# Designing a helical minibinder for a YcnI-like protein

The surface this binder covers is a patch of strands and neighbouring loops on a YcnI-like domain-containing protein from Brevundimonas. The binder, 70 residues long, meets it with two helices. Every structure and binding outcome here is computed, not measured.

Target sequence: MRNALLLAGLVGLIAGPAAAHPVFAEKEAIAGGHWAGELRLGHGCDGSPTTSLRVEMPEALLVVRAQPKPGWTVAIERAPLAQPVAGEGGRMITERVTAVTWTGRLTDDQFDVFGLAAKLPDTAGPLAFDVIQTCESGVVAWNETAGPDGASPAHPPATLNLVSAGARPHH

Starting binder: SAYQRFMFRKNRFFYRLDKRLERLGRRAEARGDPRRARRIARLYRRASDLNERIFFAAVRLRQRLRAAAQ

A model of the two together, with the target as the first chain:
Amino acid sequence: MRNALLLAGLVGLIAGPAAAHPVFAEKEAIAGGHWAGELRLGHGCDGSPTTSLRVEMPEALLVVRAQPKPGWTVAIERAPLAQPVAGEGGRMITERVTAVTWTGRLTDDQFDVFGLAAKLPDTAGPLAFDVIQTCESGVVAWNETAGPDGASPAHPPATLNLVSAGARPHH
Amino acid sequence: SAYQRFMFRKNRFFYRLDKRLERLGRRAEARGDPRRARRIARLYRRASDLNERIFFAAVRLRQRLRAAAQ
Repeated sequence: MRNALLLAGLVGLIAGPAAAHPVFAEKEAIAGGHWAGELRLGHGCDGSPTTSLRVEMPEALLVVRAQPKPGWTVAIERAPLAQPVAGEGGRMITERVTAVTWTGRLTDDQFDVFGLAAKLPDTAGPLAFDVIQTCESGVVAWNETAGPDGASPAHPPATLNLVSAGARPHH
Repeated sequence: SAYQRFMFRKNRFFYRLDKRLERLGRRAEARGDPRRARRIARLYRRASDLNERIFFAAVRLRQRLRAAAQ
């Protein structure tokens, strides 16, 4: 009567280094919108536990809040803007958060997420977040840009792709 | 996810509303109509406050639902 179950399919496992670099759990967001991002960290530095994660805010981000993380200390760096900018609701913005640093301990055999909320800029396109990962032994700077031929760098930043609120997704 | 779909729709709606209110405000200022400009500024501020409140409410709800699923 009814056939044998077809068990799928080996889902192809990517054999490369499992996301050693920090990545956002969701890679796209609506330009000009409010955004809650989750930066995922999956490894330490060559087996060494992570003790600090400093995330630099691209200049286009004017309004940022860090999510508190139990067991970690959160530090906020700020800088004044060259000129005040009118923000959402017509409120004037005179300074911005330039970096968020979580200090704590994450062993190499665990992963975790680090939360940010921001008001995103109106312009669609990639938004890169440079990350400095400090371990009990070693430091990795996730801030390399692609080479001239477009080859992926060894230590890329965390990238969020902003999509236009008015763009048609398909033709 | 339902959370992602809600946030995309909410963000699209408020993005378009904000741009419209900004344009209307600039036009009222250019015409020298200060009563209209003030009214539009109040509406813009209220829309902004509502958008932010909705955003954080959705974020908190998602966090509570994740915690309850433990």

Each step makes replacements in the template, the best binder so far, and is judged against it.

## 1. Positions 16 and 18

Problem: The binder's first helix takes serine in place of Arg16, which has no steady target contact, and leucine in place of Asp18, which lies near the target's like-charged Glu88. Is the variant predicted to be affinity-enhancing, affinity-reducing or neutral?

Solution: Strongly affinity-reducing in the prediction, so the template stays. No reliable complex emerges. Leucine may suit an acidic neighbour poorly, but either replacement could be responsible.

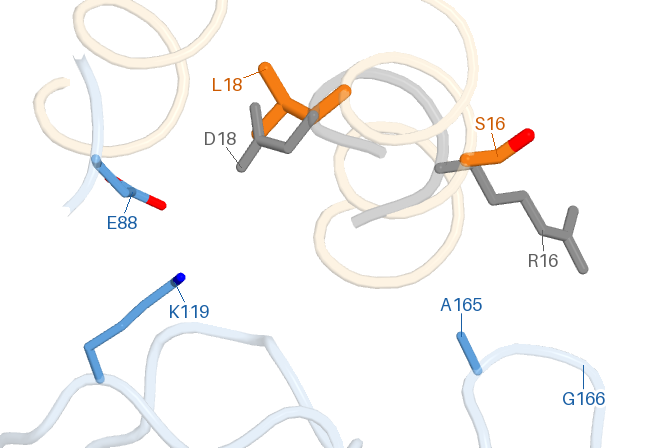
Leucine in place of Asp18 and serine in place of Arg16, with old side chains gray, new ones orange and target residues, including Glu88 and Lys119, blue. Throughout, dashed lines are the polar contacts of just the one model drawn; the discussion ignores those that don't recur across predictions.

## 2. Position 48

Problem: Ser48, on the binder's second helix, rests against the target's Glu88. What is the predicted binding outcome of lysine in its place?

Solution: A large predicted reduction, and lysine is dropped. The binder has no dependable placement. Although lysine complements glutamate in charge, it may be too long for this spot.

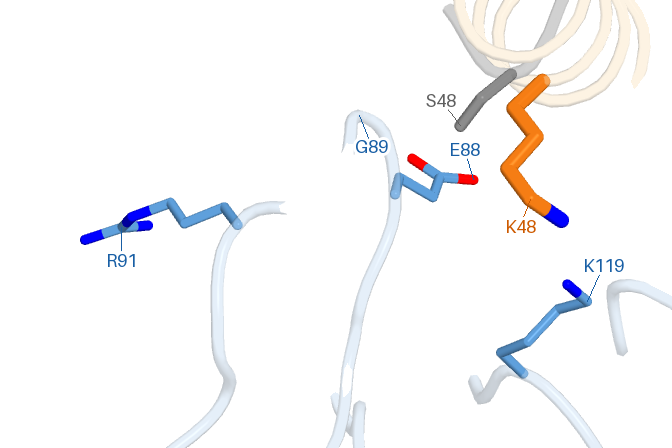
Lysine in place of Ser48, with the target's Glu88, Gly89 and Arg91.

## 3. Position 44

Problem: Tyr44, on the second helix, lies against the target's loop residue Gly89. Does lysine in its place improve or worsen modelled binding?

Solution: It worsens modelled binding, so tyrosine stays. Lysine still reaches Gly89, but the binder's Phe56 loses the target's Arg65. A flat ring probably covers the exposed glycine backbone better than a flexible chain.

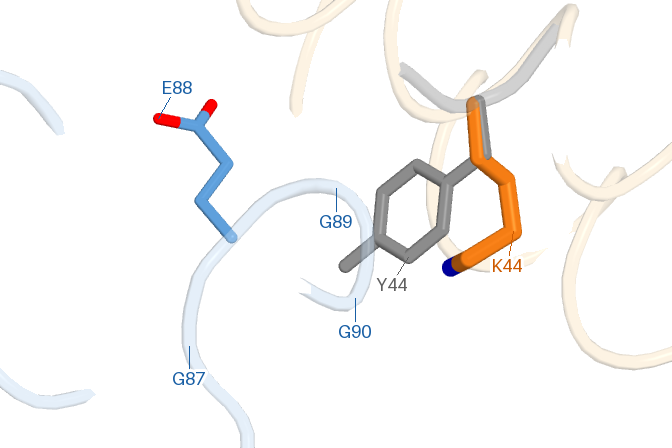
Lysine in place of Tyr44, with target residues Gly87 to Gly90.

## 4. Positions 49 and 55

Problem: The second helix takes phenylalanine in place of Asp49, which forms a salt bridge with the target's Arg91, and tryptophan in place of Phe55, which nestles against the target's His34, Trp35, Ala36 and Ala117. Would you expect a stronger or weaker binder?

Solution: Weaker, by prediction, and neither is kept. Phe49 finds no steady partner, while Trp55 trades the target's Ala36 for Ala118. The lost salt bridge, the bulkier ring or both could be the cause.

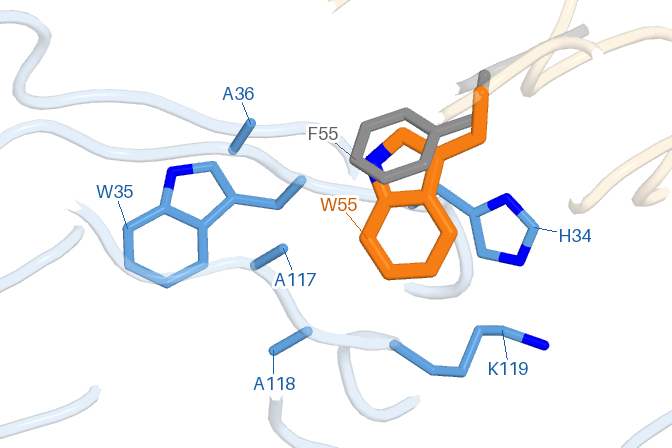
Tryptophan in place of Phe55, with the target's His34, Trp35, Ala36 and Ala117.

## 5. Positions 4 and 56

Problem: The binder takes arginine in place of Gln4, which hydrogen-bonds to the target's Glu26, and leucine in place of Phe56, which leans on the target's Arg65 and Ala117. How would you classify the effect on predicted affinity?

Solution: Neutral in the prediction, so the template stands. Arg4 forms a salt bridge with Glu26, while Leu56 only grazes Arg65. A gain may offset a loss, or both may matter little.

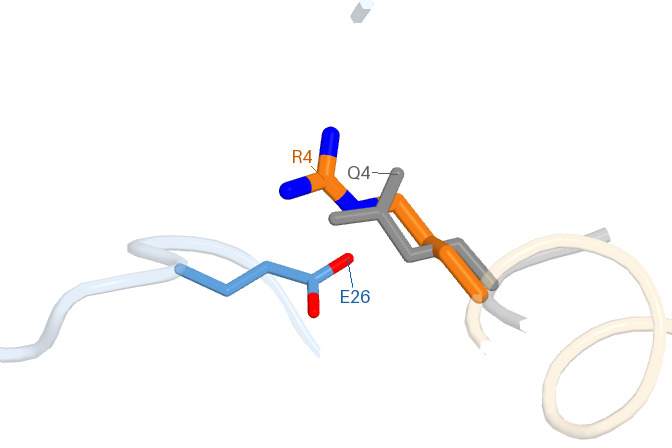
Arginine in place of Gln4, with the target's Glu26.

## 6. Position 18

Problem: The binder's Asp18 sits close to the target's Glu88. What is the computed binding outcome of asparagine in its place?

Solution: A computed improvement, and this becomes the template. Asn18 hydrogen-bonds to Glu88, and the binder's Ser48 gains hydrogen bonds to the Glu88 backbone and the target's Arg91. The amide likely turns repulsion into attraction with little change in size.

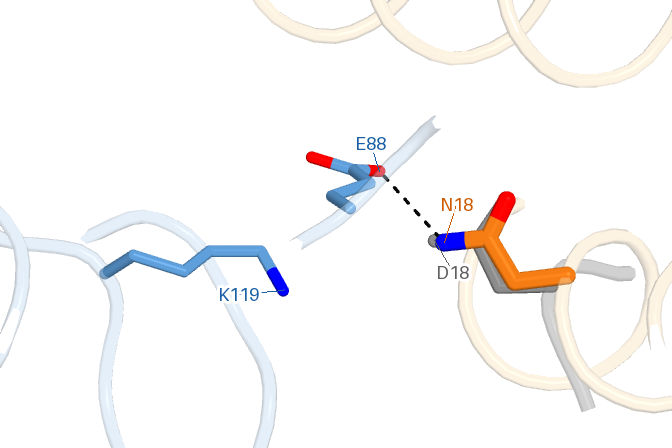
Asparagine in place of Asp18, with the target's Glu88 and Lys119.

## 7. Position 44

Problem: The binder's Tyr44 covers the target's Gly89. Is tryptophan in its place predicted to improve or worsen binding?

Solution: It worsens predicted binding greatly and is discarded. The complex is too uncertain to read contacts from, though the double ring may fit this loop poorly.

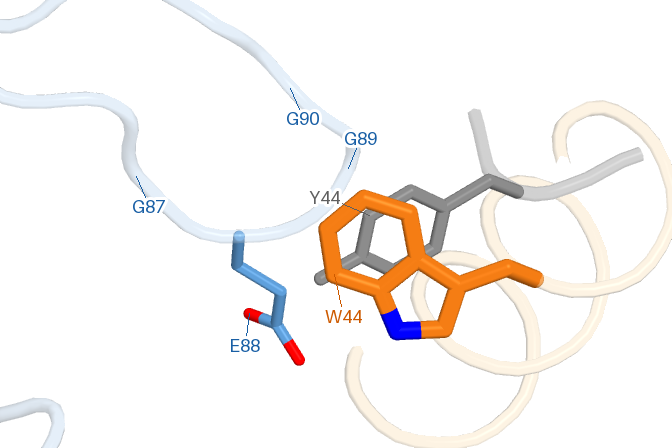
Tryptophan in place of Tyr44, with target residues Gly87 to Gly90.

## 8. Position 5

Problem: Arg5, on the first helix, makes no lasting contact with the target. With glutamate in its place, would you expect a stronger or weaker binder?

Solution: Much weaker, as modelled, so arginine stays. Glu5 makes no lasting contact either, and the contacts leave this result unexplained.

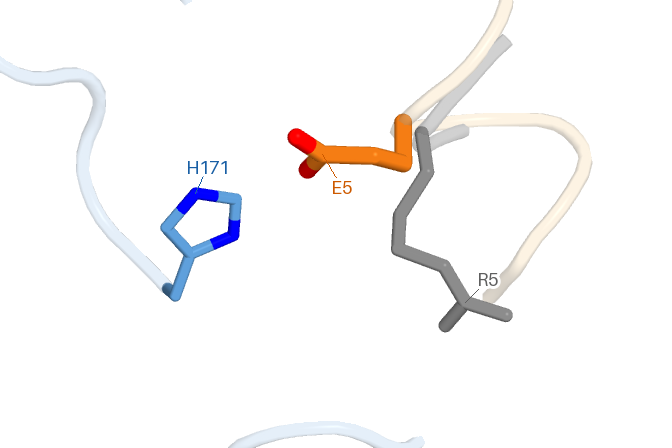
Glutamate in place of Arg5, with the old binder laid onto the new pose and the target's His171 drawn.

## 9. Position 55

Problem: The binder's Phe55 touches the target's strand residues His34, Trp35, Ala36 and Ala117. Is glycine in its place predicted to enhance affinity, reduce it or leave it alone?

Solution: Predicted affinity falls sharply, and the template is unchanged. No trustworthy pose remains. Removing the ring probably strips away a hydrophobic anchor, and glycine may also loosen the helix.

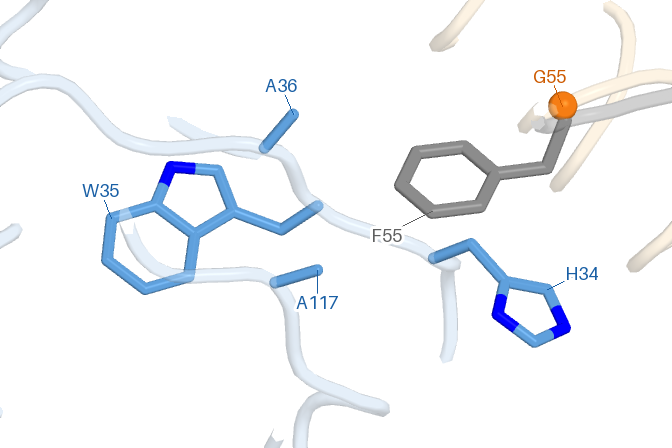
Glycine in place of Phe55, laid onto the earlier design's pose, with the target's His34, Trp35, Ala36 and Ala117.

## 10. Positions 8 and 12

Problem: The first helix takes tyrosine in place of Phe8, which contacts the target's Ile30, and isoleucine in place of Arg12, which brushes the target's Ala165. What is the modelled binding outcome?

Solution: A steep modelled reduction, so both are dropped. The binder's placement becomes uncertain. The added hydroxyl or the branched isoleucine might disturb this helix's fit, but their effects cannot be separated.

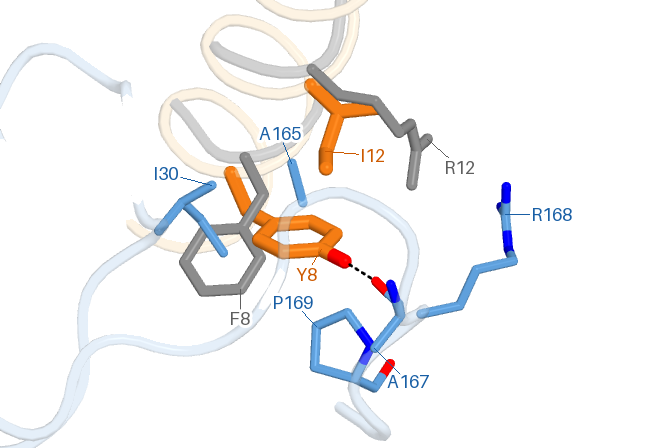
Tyrosine in place of Phe8 and isoleucine in place of Arg12, with the target's Ile30 and Ala165.

## 11. Positions 15 and 55

Problem: The binder takes phenylalanine in place of Tyr15, which touches the target's Asp122 and Ala165, and tyrosine in place of Phe55, which sits on the target's His34 to Ala36 and Ala117. Does the pair improve or worsen predicted binding?

Solution: It worsens predicted binding severely, and the template holds. No convincing complex forms. Position 15 may need its hydroxyl, position 55 may have no room for one, or both.

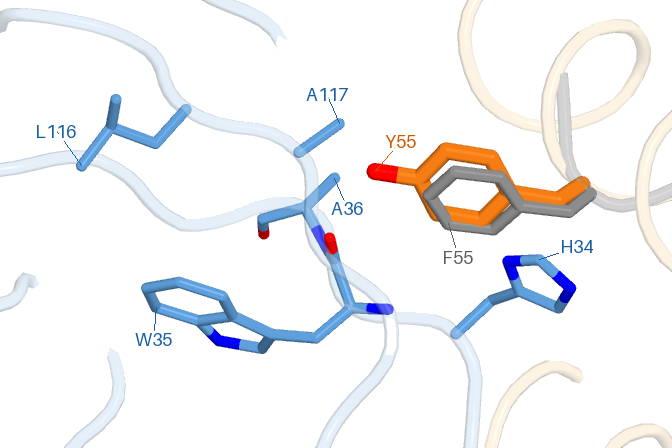
Tyrosine in place of Phe55, laid onto the earlier design's pose, with the target's His34, Trp35, Ala36 and Ala117.

## 12. Positions 48 and 51

Problem: The second helix takes glycine in place of Ser48, which hydrogen-bonds to the target's Glu88 backbone and Arg91, and serine in place of Asn51, which also bonds to Glu88. Would you expect a stronger or weaker binder?

Solution: Stronger, by prediction, and both enter the template. Gly48 lightly touches the target's Glu88 and Gly89, Ser51 hydrogen-bonds to its His34 and Glu88, and the binder's Tyr44 now reaches its Gly90. Smaller side chains may let the target settle closer, though neither replacement can be credited alone.

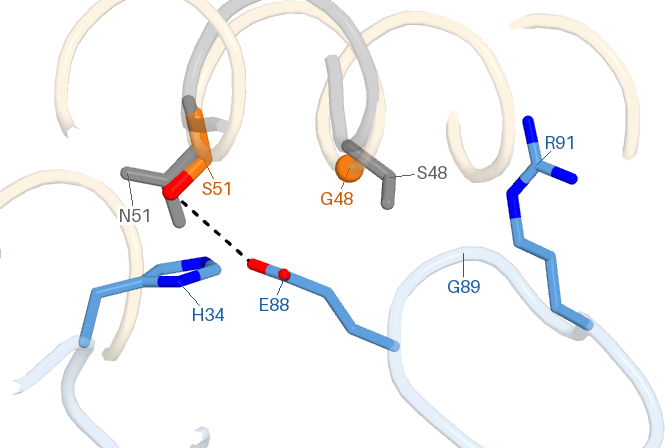
Glycine in place of Ser48 and serine in place of Asn51, with the target's His34, Glu88 and Gly89.

## 13. Position 44

Problem: The binder's Tyr44 now spans the target's Gly89 and Gly90. How would you classify tryptophan in its place, in terms of predicted affinity?

Solution: Heavily affinity-reducing in the prediction, so tyrosine remains. Trp44 touches both glycines, but the binder's Ser51 loses its bond to the target's Glu88, and the binder's Arg45 parts from the target's Arg91. The larger ring seems to disturb its neighbours.

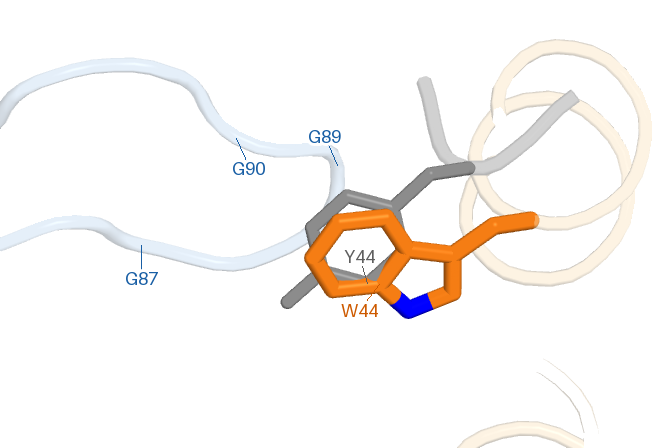
Tryptophan in place of Tyr44, with the target's Gly87, Gly89 and Gly90.

## 14. Positions 8 and 53

Problem: The binder takes asparagine in place of Phe8, which touches the target's Ile30 and Pro169, and glutamate in place of Arg53, which has no steady partner on the target. What is the predicted binding outcome?

Solution: A predicted improvement, and both are carried forward. Asn8 keeps Ile30, which the binder's Arg12 now also touches, while the binder's Gln4 loses its hydrogen bond to the target's Glu26. Glu53 makes no steady contact. These shifts do not clearly explain the gain or show which replacement supplies it.

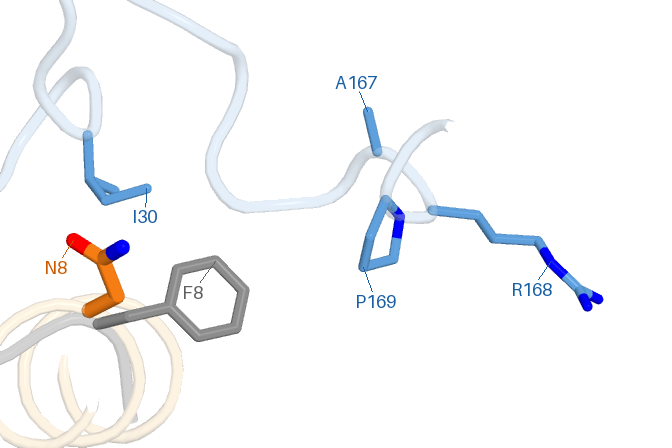
Asparagine in place of Phe8, with the target's Ile30 and Pro169.

## 15. Positions 44 and 56

Problem: The binder takes tryptophan in place of both Tyr44, over the target's Gly89 and Gly90, and Phe56, against the target's Arg65 and Ala117. Does this improve or worsen computed binding?

Solution: It worsens computed binding greatly, and neither is kept. Trp56 retains both partners, but Trp44 loses Gly90, and the binder's Ser51 switches from the target's Glu88 to His34. Given steps 7 and 13, Trp44 is the likelier cause.

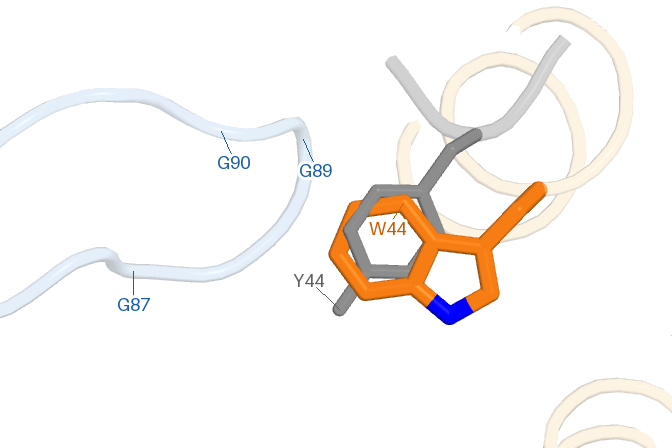
Tryptophan in place of Tyr44, with the target's Gly87, Gly89 and Gly90.

## 16. Positions 34 and 44

Problem: The second helix takes glutamate in place of Pro34, which has no steady target contact, and tryptophan in place of Tyr44, which covers the target's Gly89 and Gly90. Would you expect a stronger or weaker binder?

Solution: Far weaker, as modelled, so the template stays. The binder's Glu34 finds no partner, Trp44 shifts onto the target's Glu88 and Gly89, and the binder's Ser51 again loses its Glu88 bond. That recurring loss suggests tryptophan disrupts the fit around Glu88.

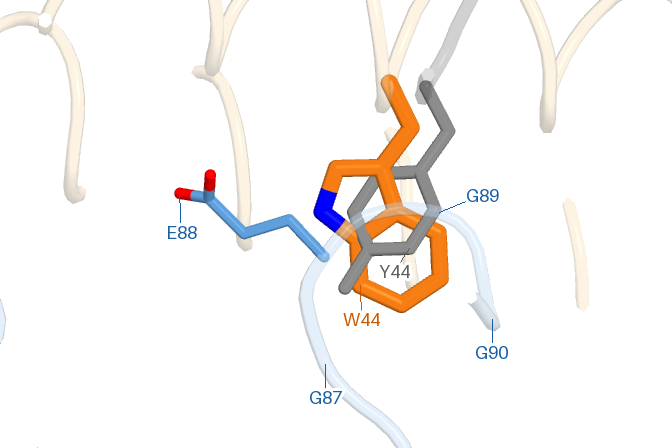
Tryptophan in place of Tyr44, with target residues Gly87 to Gly90.

## The resulting design

The best design is the template from step 14, carrying Asn8, Asn18, Gly48, Ser51 and Glu53. It is predicted to bind far better than the starting binder, with a confidently modelled interface.

Final binder: SAYQRFMNRKNRFFYRLNKRLERLGRRAEARGDPRRARRIARLYRRAGDLSEEIFFAAVRLRQRLRAAAQ

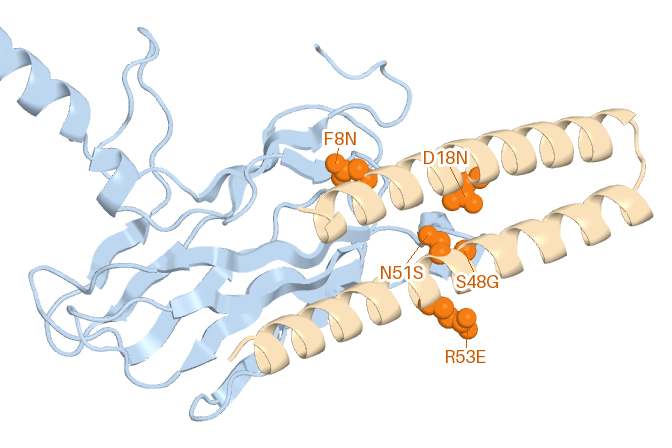
The whole final complex, with the target pale blue, the binder pale orange and side chains that differ from the start as orange spheres.

## What this target wants

The predictions favor two aromatic anchors on the binder: phenylalanine at 55, against the target's His34 to Ala36 and Ala117, and tyrosine at 44, over its Gly89 and Gly90. Around the target's Glu88, they favor neutral hydrogen-bond donors, Asn18 and Ser51, together with minimal bulk at 48.

The favored design also keeps salt bridges from the binder's Lys19, Asp49 and Glu52 to the target's Asp122, Arg91 and Arg65 respectively, and from the binder's Arg62 and Arg66 to the target's Glu38. Its Asn8, Asn11 and Arg12 gather on the target's Ile30, its Tyr15 meets Ala165, and its Phe56 meets Arg65 and Ala117. None of these is tested alone.

In the binder, the predictions argue against tryptophan or lysine at 44, lysine at 48, glycine at 55, an acid at 18 and, for reasons the contacts do not reveal, glutamate at 5.